The starting design is an 84-residue minibinder that rests two helices against endoribonuclease YbeY from the Parcubacteria group. Binder helix 3 meets the target's strands, while helix 4 spans those strands and a neighboring target helix. All structures and binding effects described here are computed, and none has been measured.

Target sequence: MHFNPKFKKIKNKVLGKKYELDLILADSKLMRKLNKEYRGKNKDSNVLSFSLSPSVGQIFLNPNFIKKEAPKYGRDYKTHFSALYIHAILHLKGYNHGREMEKREKILWRGI

Starting binder sequence: MSRRQRRARRRVLRGLEEILRRLESGESPEEVIEALRRLKERASRKRAEAIANMIKKVLAPDPGERREAAGRYLRLYIIIVAAQ

In silico complex, binder last:
């Protein structure tokens, strides 16, 4: 399991101490089911996040997918997993893809 | 997770599954939403907040689209709760 102690610090910094985050490891079958119901697409993914309420969310990470794709980003498994976690946390906070999100990813990355 | 927490999760999961069956058997979206409100009252804070958010998402589209929305969010949340 890749539960870096800094993951909790990142969650608390970005989402707050009282935010309830579930981090769930999912296989490709589960990721496809989630994508089908959420996006209408029968597609695998590396990460999915769901804001269930203003104070509750879930992140699903697919370790096998992440391990296979990590070399494409010039990363080992652990590094790529951490990058996707940070990405998902920022999505739960409400950031969208773009330069602002990338800047915040870099700041949080330095804290790892 | 404690045995008590696992029982609470299973209770909510069975409740969501029953409500989905009621929708699929022809109950109105309004009846399904009321059933969701009752389930929310029995759920823990975390799951109650999630059910409240689901109700908002079902109500967001125009009334004629609510049956489809209810089905989609019930199926999604069943997966989400089962994975907890």
């Amino acid at each position: 399991m890749h539960f870096n102690p800094k993951f909790k610090k990142i969650k608390n910094k970005v989402l707050g101490k009282k935010y309830e985050l579930d981090l769930i490891l999912a296989d490709s079958k589960l990721m496809r089911k989630l994508n089908k119901e959420y996006r209408g697409k029968n597609k695998d993914s590396n990460v999915l996040s769901f804001s269930l309420s203003p104070s509750v969310g879930q992140i699903f990470l697919n370790p096998n997918f992440i391990k296979k794709e990590a070399p494409k980003y010039g990363r080992d498994y652990k590094t790529h997993f951490s990058a996707l976690y940070i990405h998902a946390i920022l999505h739960l906070k409400g950031y969208n893809h773009g330069r602002e999100m990338e800047k915040r990813e870099k700041i949080l990355w330095r804290g790892i | 997770m404690s045995r008590r927490q696992r029982r609470a999760r299973r209770r909510v999961l069975r409740g969501l599954e029953e409500i989905l069956r009621r929708l699929e058997s022809g109950e109105s979206p309004e009846e399904v939403i009321e059933a969701l409100r009752r389930l929310k009252e029995r759920a823990s804070r975390k799951r109650a907040e999630a059910i409240a958010n689901m109700i908002k998402k079902v109500l967001a589209p125009d009334p004629g689209e609510r049956r489809e929305a209810a089905g989609r969010y019930l199926r999604l949340y069943i997966i989400i709760v089962a994975a907890q």

Each round alters the binder and is compared with the reference, the best design so far.

## Round 1: K46A/A50G

Binder K46 touches target E20 and V56 and forms a salt bridge with D22, while A50 rests on target L52. The calculation strongly disfavors the change. No reliable pose emerges, perhaps because both replacements remove contact surface and glycine also loosens helices.

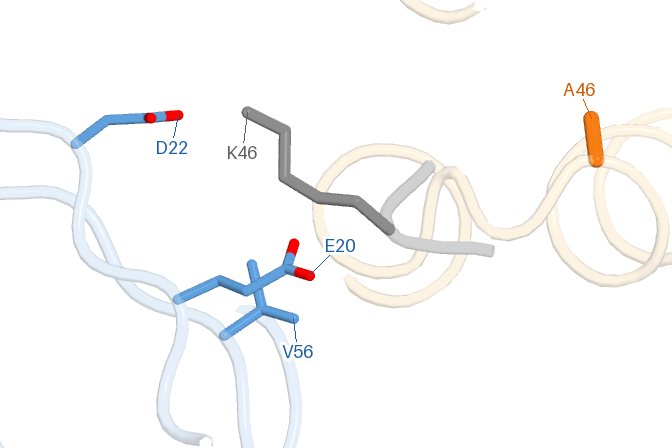
K46A on the reference pose near target E20, D22 and V56, with the old side chain gray, the new one orange and target residues blue. The close-ups each come from a single predicted structure, whose polar contacts are dashed; the text goes by what most predictions agree on, which may be fewer bonds.

## Round 2: R75L/Y77F

Binder R75 forms a salt bridge with target E37, and Y77 lies against target L52. Binding is predicted to weaken greatly, and the placement becomes uncertain. Leucine cannot pair with an acid, although the missing tyrosine hydroxyl may also matter.

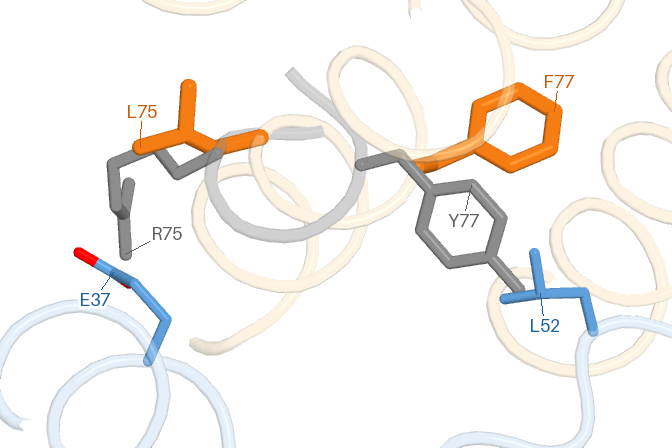
R75L/Y77F on the reference pose, with target E37 and L52.

## Round 3: E49D/I80E

Binder E49 hydrogen-bonds to target S53 and S55, and I80 contacts target L52 and Q58. This pair is expected to reduce affinity sharply and yields no dependable pose. Aspartate may fall short of the serines, while glutamate brings charge to a largely nonpolar patch.

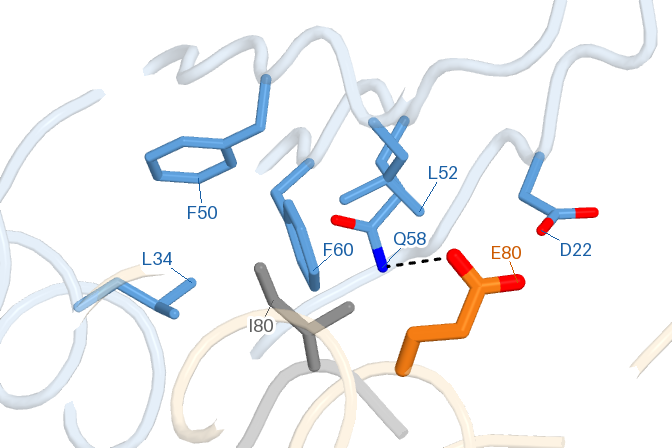
I80E near target F50, L52, Q58 and F60.

## Round 4: R72K/A83V

Binder R72 leans on target E37, and A83 on target F60. The change is predicted to destabilize the complex. With the pose unresolved, the cause is unclear, though branched valine generally suits a helix less well than alanine.

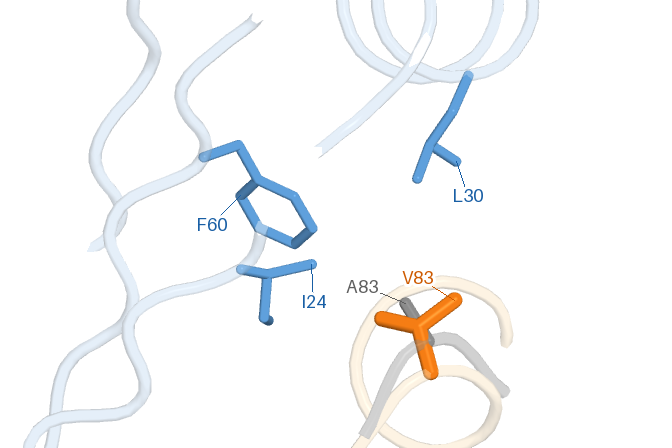
A83V with target I24, L30 and F60.

## Round 5: A43Y/E49V

Binder A43 sits in a loop without lasting target contact, whereas E49 bonds to target S53 and S55. A large loss of affinity is expected, and no clear pose forms. Valine cannot keep those hydrogen bonds, though the bulky tyrosine could share responsibility.

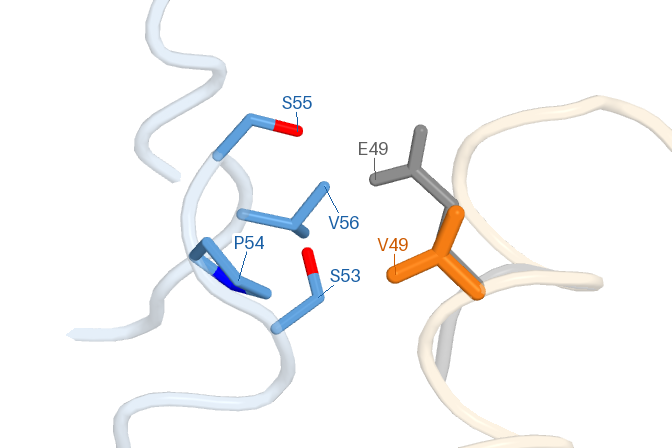
E49V on the reference pose, beside target S53, P54, S55 and V56.

## Round 6: E49Q/A83S

Binder E49 engages the two target serines, and A83 touches target F60. The variant is heavily disfavored by the calculation, which cannot place it reliably. Glutamine keeps glutamate's length, so the lost charge may matter, as may a hydroxyl beside the aromatic ring.

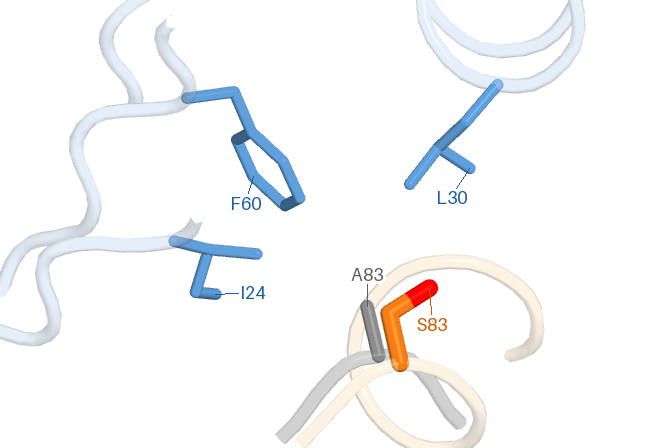
A83S on the reference pose, near target I24, L30 and F60.

## Round 7: I79R/A83L

Binder I79 lies against K33 and L34 of the target helix, and A83 against target F60. Much weaker binding is predicted, with no settled pose. Arginine may be repelled by K33, and leucine may crowd the space that alanine fills.

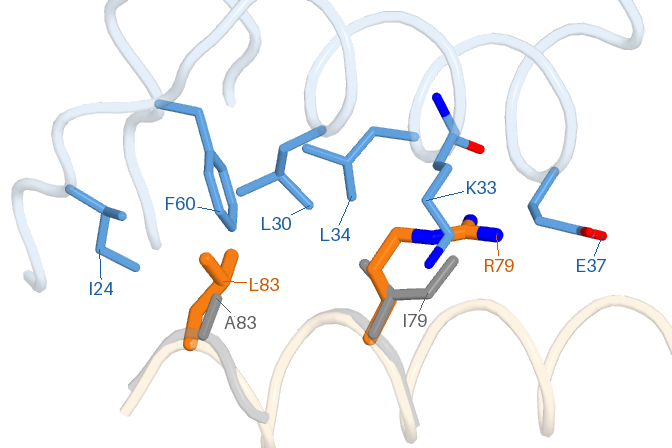
I79R/A83L on the reference pose, with target L30, K33, L34 and F60.

## Round 8: L76S/Y77N

Binder L76 nestles among target E37, Y38 and F50, while Y77 covers target L52. The complex is predicted to be greatly destabilized, and its arrangement is uncertain. Two smaller polar residues probably leave this hydrophobic surface poorly covered.

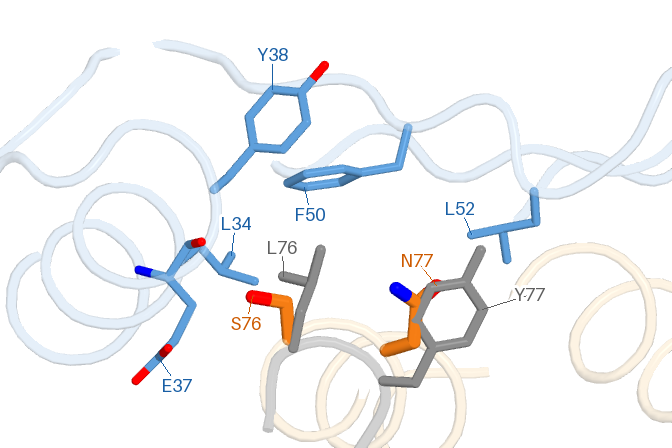
L76S/Y77N on the reference pose, with target E37, Y38, F50 and L52.

## Round 9: A50V/I51L

Binder A50 touches target L52, and I51 has no persistent target contact. The change is predicted to strengthen binding greatly, and both substitutions enter the reference.

V50 now reaches target V56 as well as L52, while L51 stays out of contact. Binder K46 trades its E20 contact and D22 salt bridge for hydrogen bonds to target S55 and the K18 backbone. Fuller hydrophobic packing by valine is a plausible cause, but L51 could help through the binder's fold.

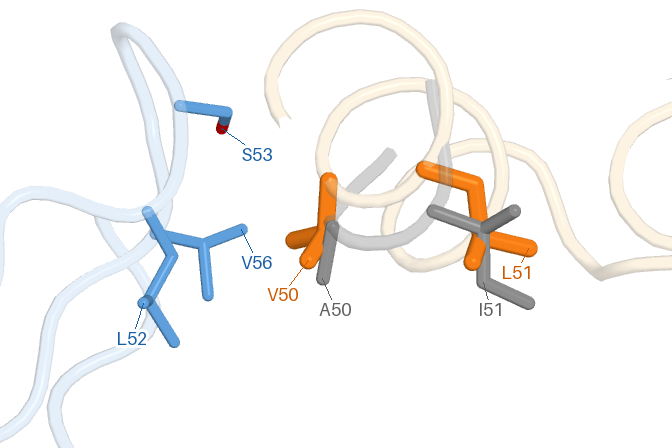
A50V/I51L with target L52, S53 and V56.

## Round 10: R72Y/Q84R

Binder R72 contacts target E37, and the terminal Q84 only grazes target D22 and Q58. The calculation disfavors this pair.

Y72 touches target R39 and hydrogen-bonds to its backbone, R84 meets target D22, and binder R9 and R47 gain salt bridges. However, binder R75 and L76 no longer pack against target E37. A looser hold on the target helix may outweigh the additions.

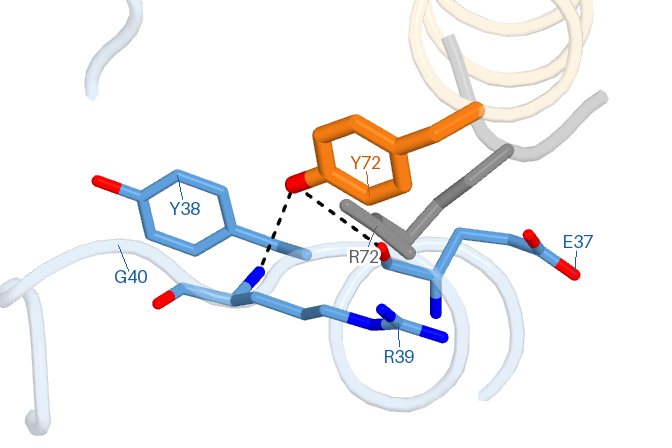
R72Y near target E37, Y38, R39 and G40.

## Round 11: V50W/N53M

Binder V50 contacts target L52 and V56, while N53 touches L52 and hydrogen-bonds to its backbone. Affinity is expected to fall steeply, and no trustworthy pose results. Tryptophan is probably too large here, and methionine cannot supply the backbone bond.

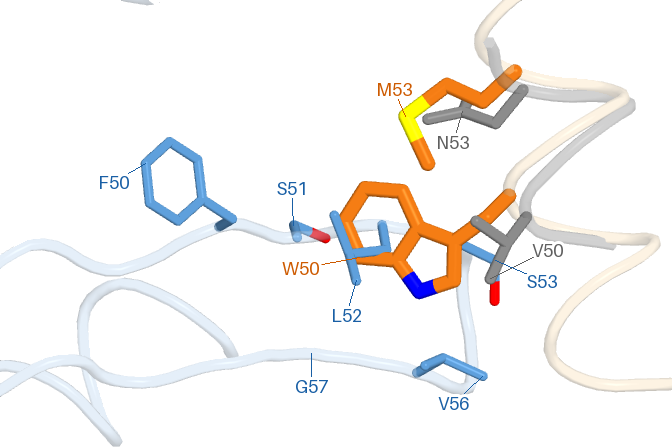
V50W/N53M on the reference pose, with target S51, L52, S53 and V56.

## Round 12: V50T/R75A

Binder V50 sits on target L52 and V56, and R75 pairs with target E37. The change is predicted to weaken binding severely, leaving the pose undetermined. Threonine has valine's shape but adds polarity, and alanine removes the salt bridge; either could be responsible.

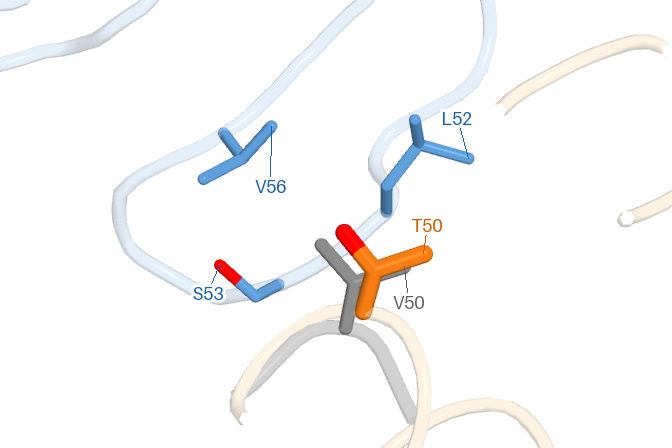
V50T on the reference pose, beside target L52, S53 and V56.

## Round 13: E49M/V50I

Binder E49 bonds to target S53 and S55, next to V50 on target L52 and V56. The calculation finds the variant far less favorable. The binder adopts another pose, in which neither new residue keeps steady target contact. Lost hydrogen bonds or extra bulk may dislodge helix 3.

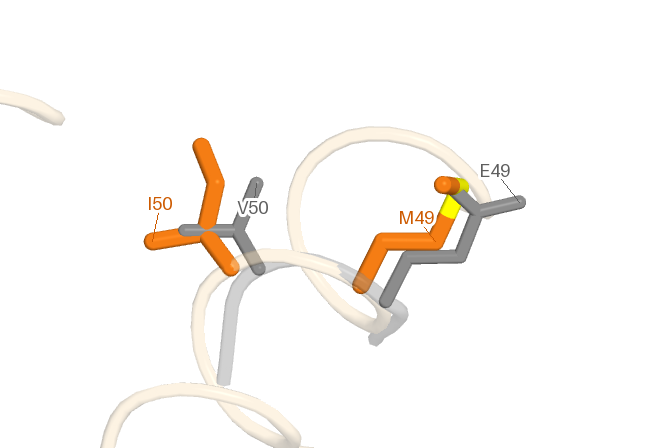
E49M/V50I with the earlier binder laid onto the new pose and no target residue near enough to draw.

## Round 14: Y73H/I79L

Binder Y73 makes no consistent target contact, and I79 touches target K33 and L34. The pair is expected to enhance affinity, and both substitutions are carried forward.

L79 keeps those contacts and adds target E37, while H73 remains out of contact. Binder I80 gains target F60, N53 shifts its packing from L52 to S53, and K46 regains E20 but loses its bond to the S55 backbone. Binder R72 leaves E37. Leucine may fit the target helix better, though an indirect effect of H73 cannot be excluded.

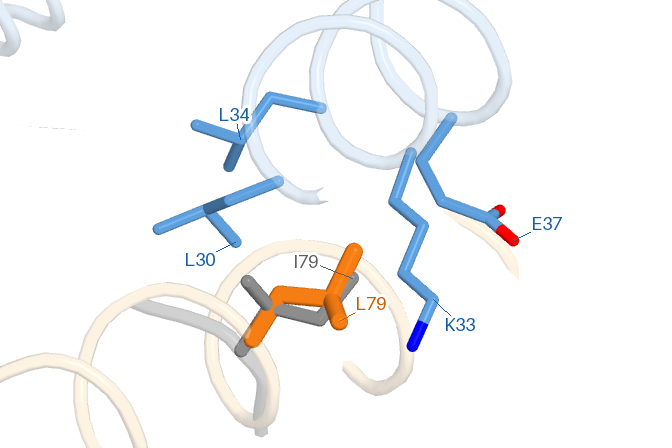
I79L with target L30, K33, L34 and E37.

## Round 15: R75K/A83L

Binder R75 holds its salt bridge to target E37, and A83 contacts target F60. A major destabilization of the complex is predicted.

K75 still touches E37 but forms no salt bridge. L83 reaches target L30 as well as F60, while binder L79 loses E37 and I80 loses F50. The larger leucine may displace helix 4, compounding the missing charge pair.

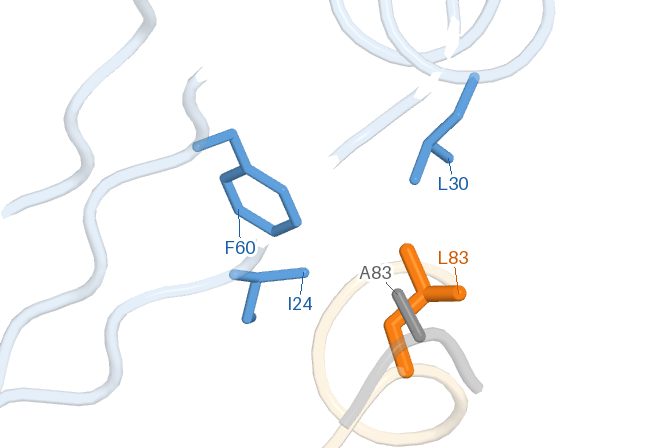
A83L among target I24, L30 and F60.

## Round 16: V50L/L76F

Binder V50 contacts target L52 and V56, and L76 contacts target E37, Y38 and F50. These larger residues are expected to reduce affinity substantially.

Both keep the same partners, while a hydrogen bond to target Q58 passes from binder Q84 to the I80 backbone. The contacts do not explain the result, although the fit may be too tight.

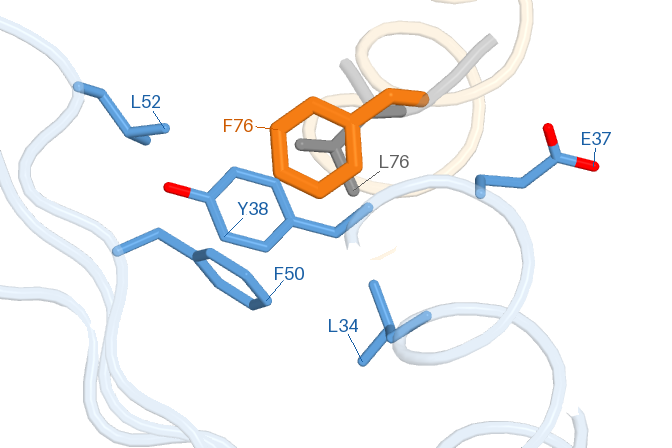
L76F with target L34, E37, Y38 and F50.

## Round 17: L76Q/L79S

Binder L76 touches target E37, Y38 and F50, and L79 touches target K33, L34 and E37. The change is strongly disfavored by the calculation, and no stable placement appears. Polar replacements probably strip helix 4 of much of its hydrophobic grip.

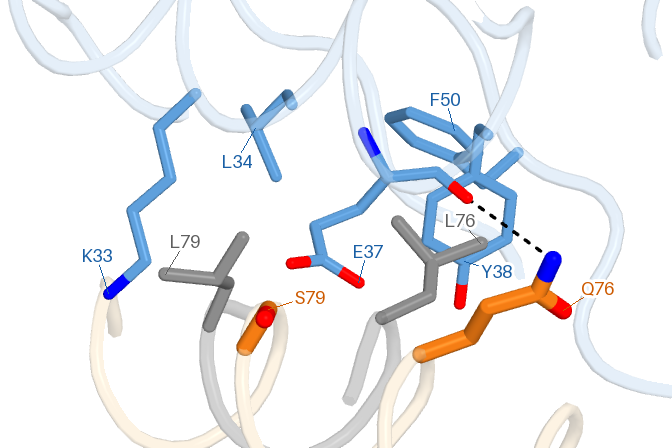
L76Q/L79S on the reference pose, with target K33, L34, E37, Y38 and F50.

## Round 18: E49N/L79W

Binder E49 touches target S53 and hydrogen-bonds to S55, while L79 lies along target K33, L34 and E37. Predicted binding weakens considerably, and the pose is unreliable. Asparagine is shorter and uncharged, and tryptophan may be too bulky for this surface.

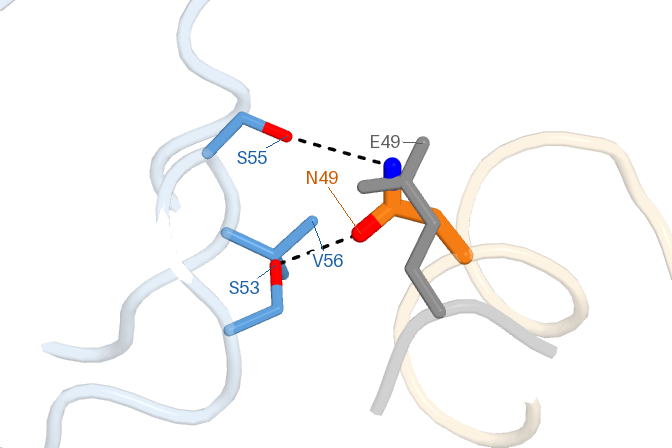
E49N near target S53, S55 and V56.

## What the predictions favor

The best design comes from round 14 and carries A50V/I51L/Y73H/I79L. It is predicted to bind much more strongly than the start, with a confidently modelled interface.

Final binder sequence: MSRRQRRARRRVLRGLEEILRRLESGESPEEVIEALRRLKERASRKRAEVLANMIKKVLAPDPGERREAAGRHLRLYILIVAAQ

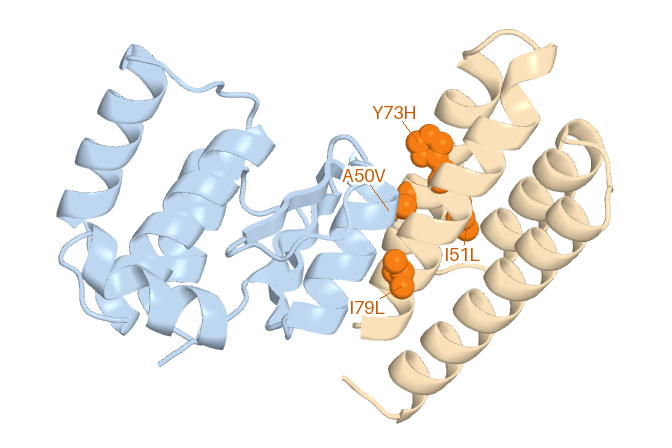
The final complex, with the target pale blue, the binder pale orange and side chains that differ from the start as orange spheres.

Because every round pairs two substitutions, preferences at single positions remain inferences. On helix 3, the predictions favor a compact valine at binder position 50, against target L52 and V56. Around it, E49 bonds to target S55, N53 bonds to the L52 backbone, and K46 contacts E20 and V56. Every variant replacing E49 fares much worse, even with similar side chains.

On helix 4, they favor medium-sized aliphatic residues: L76 against target Y38 and F50, L79 along the target helix, and I80 over F50, L52, Q58 and F60. Small A83 suits target F60, and R75 supplies the salt bridge to E37. The changes to avoid are polar or charged residues at these hydrophobic sites, extra bulk at binder positions 50, 76, 79 and 83, and replacement of E49 or R75.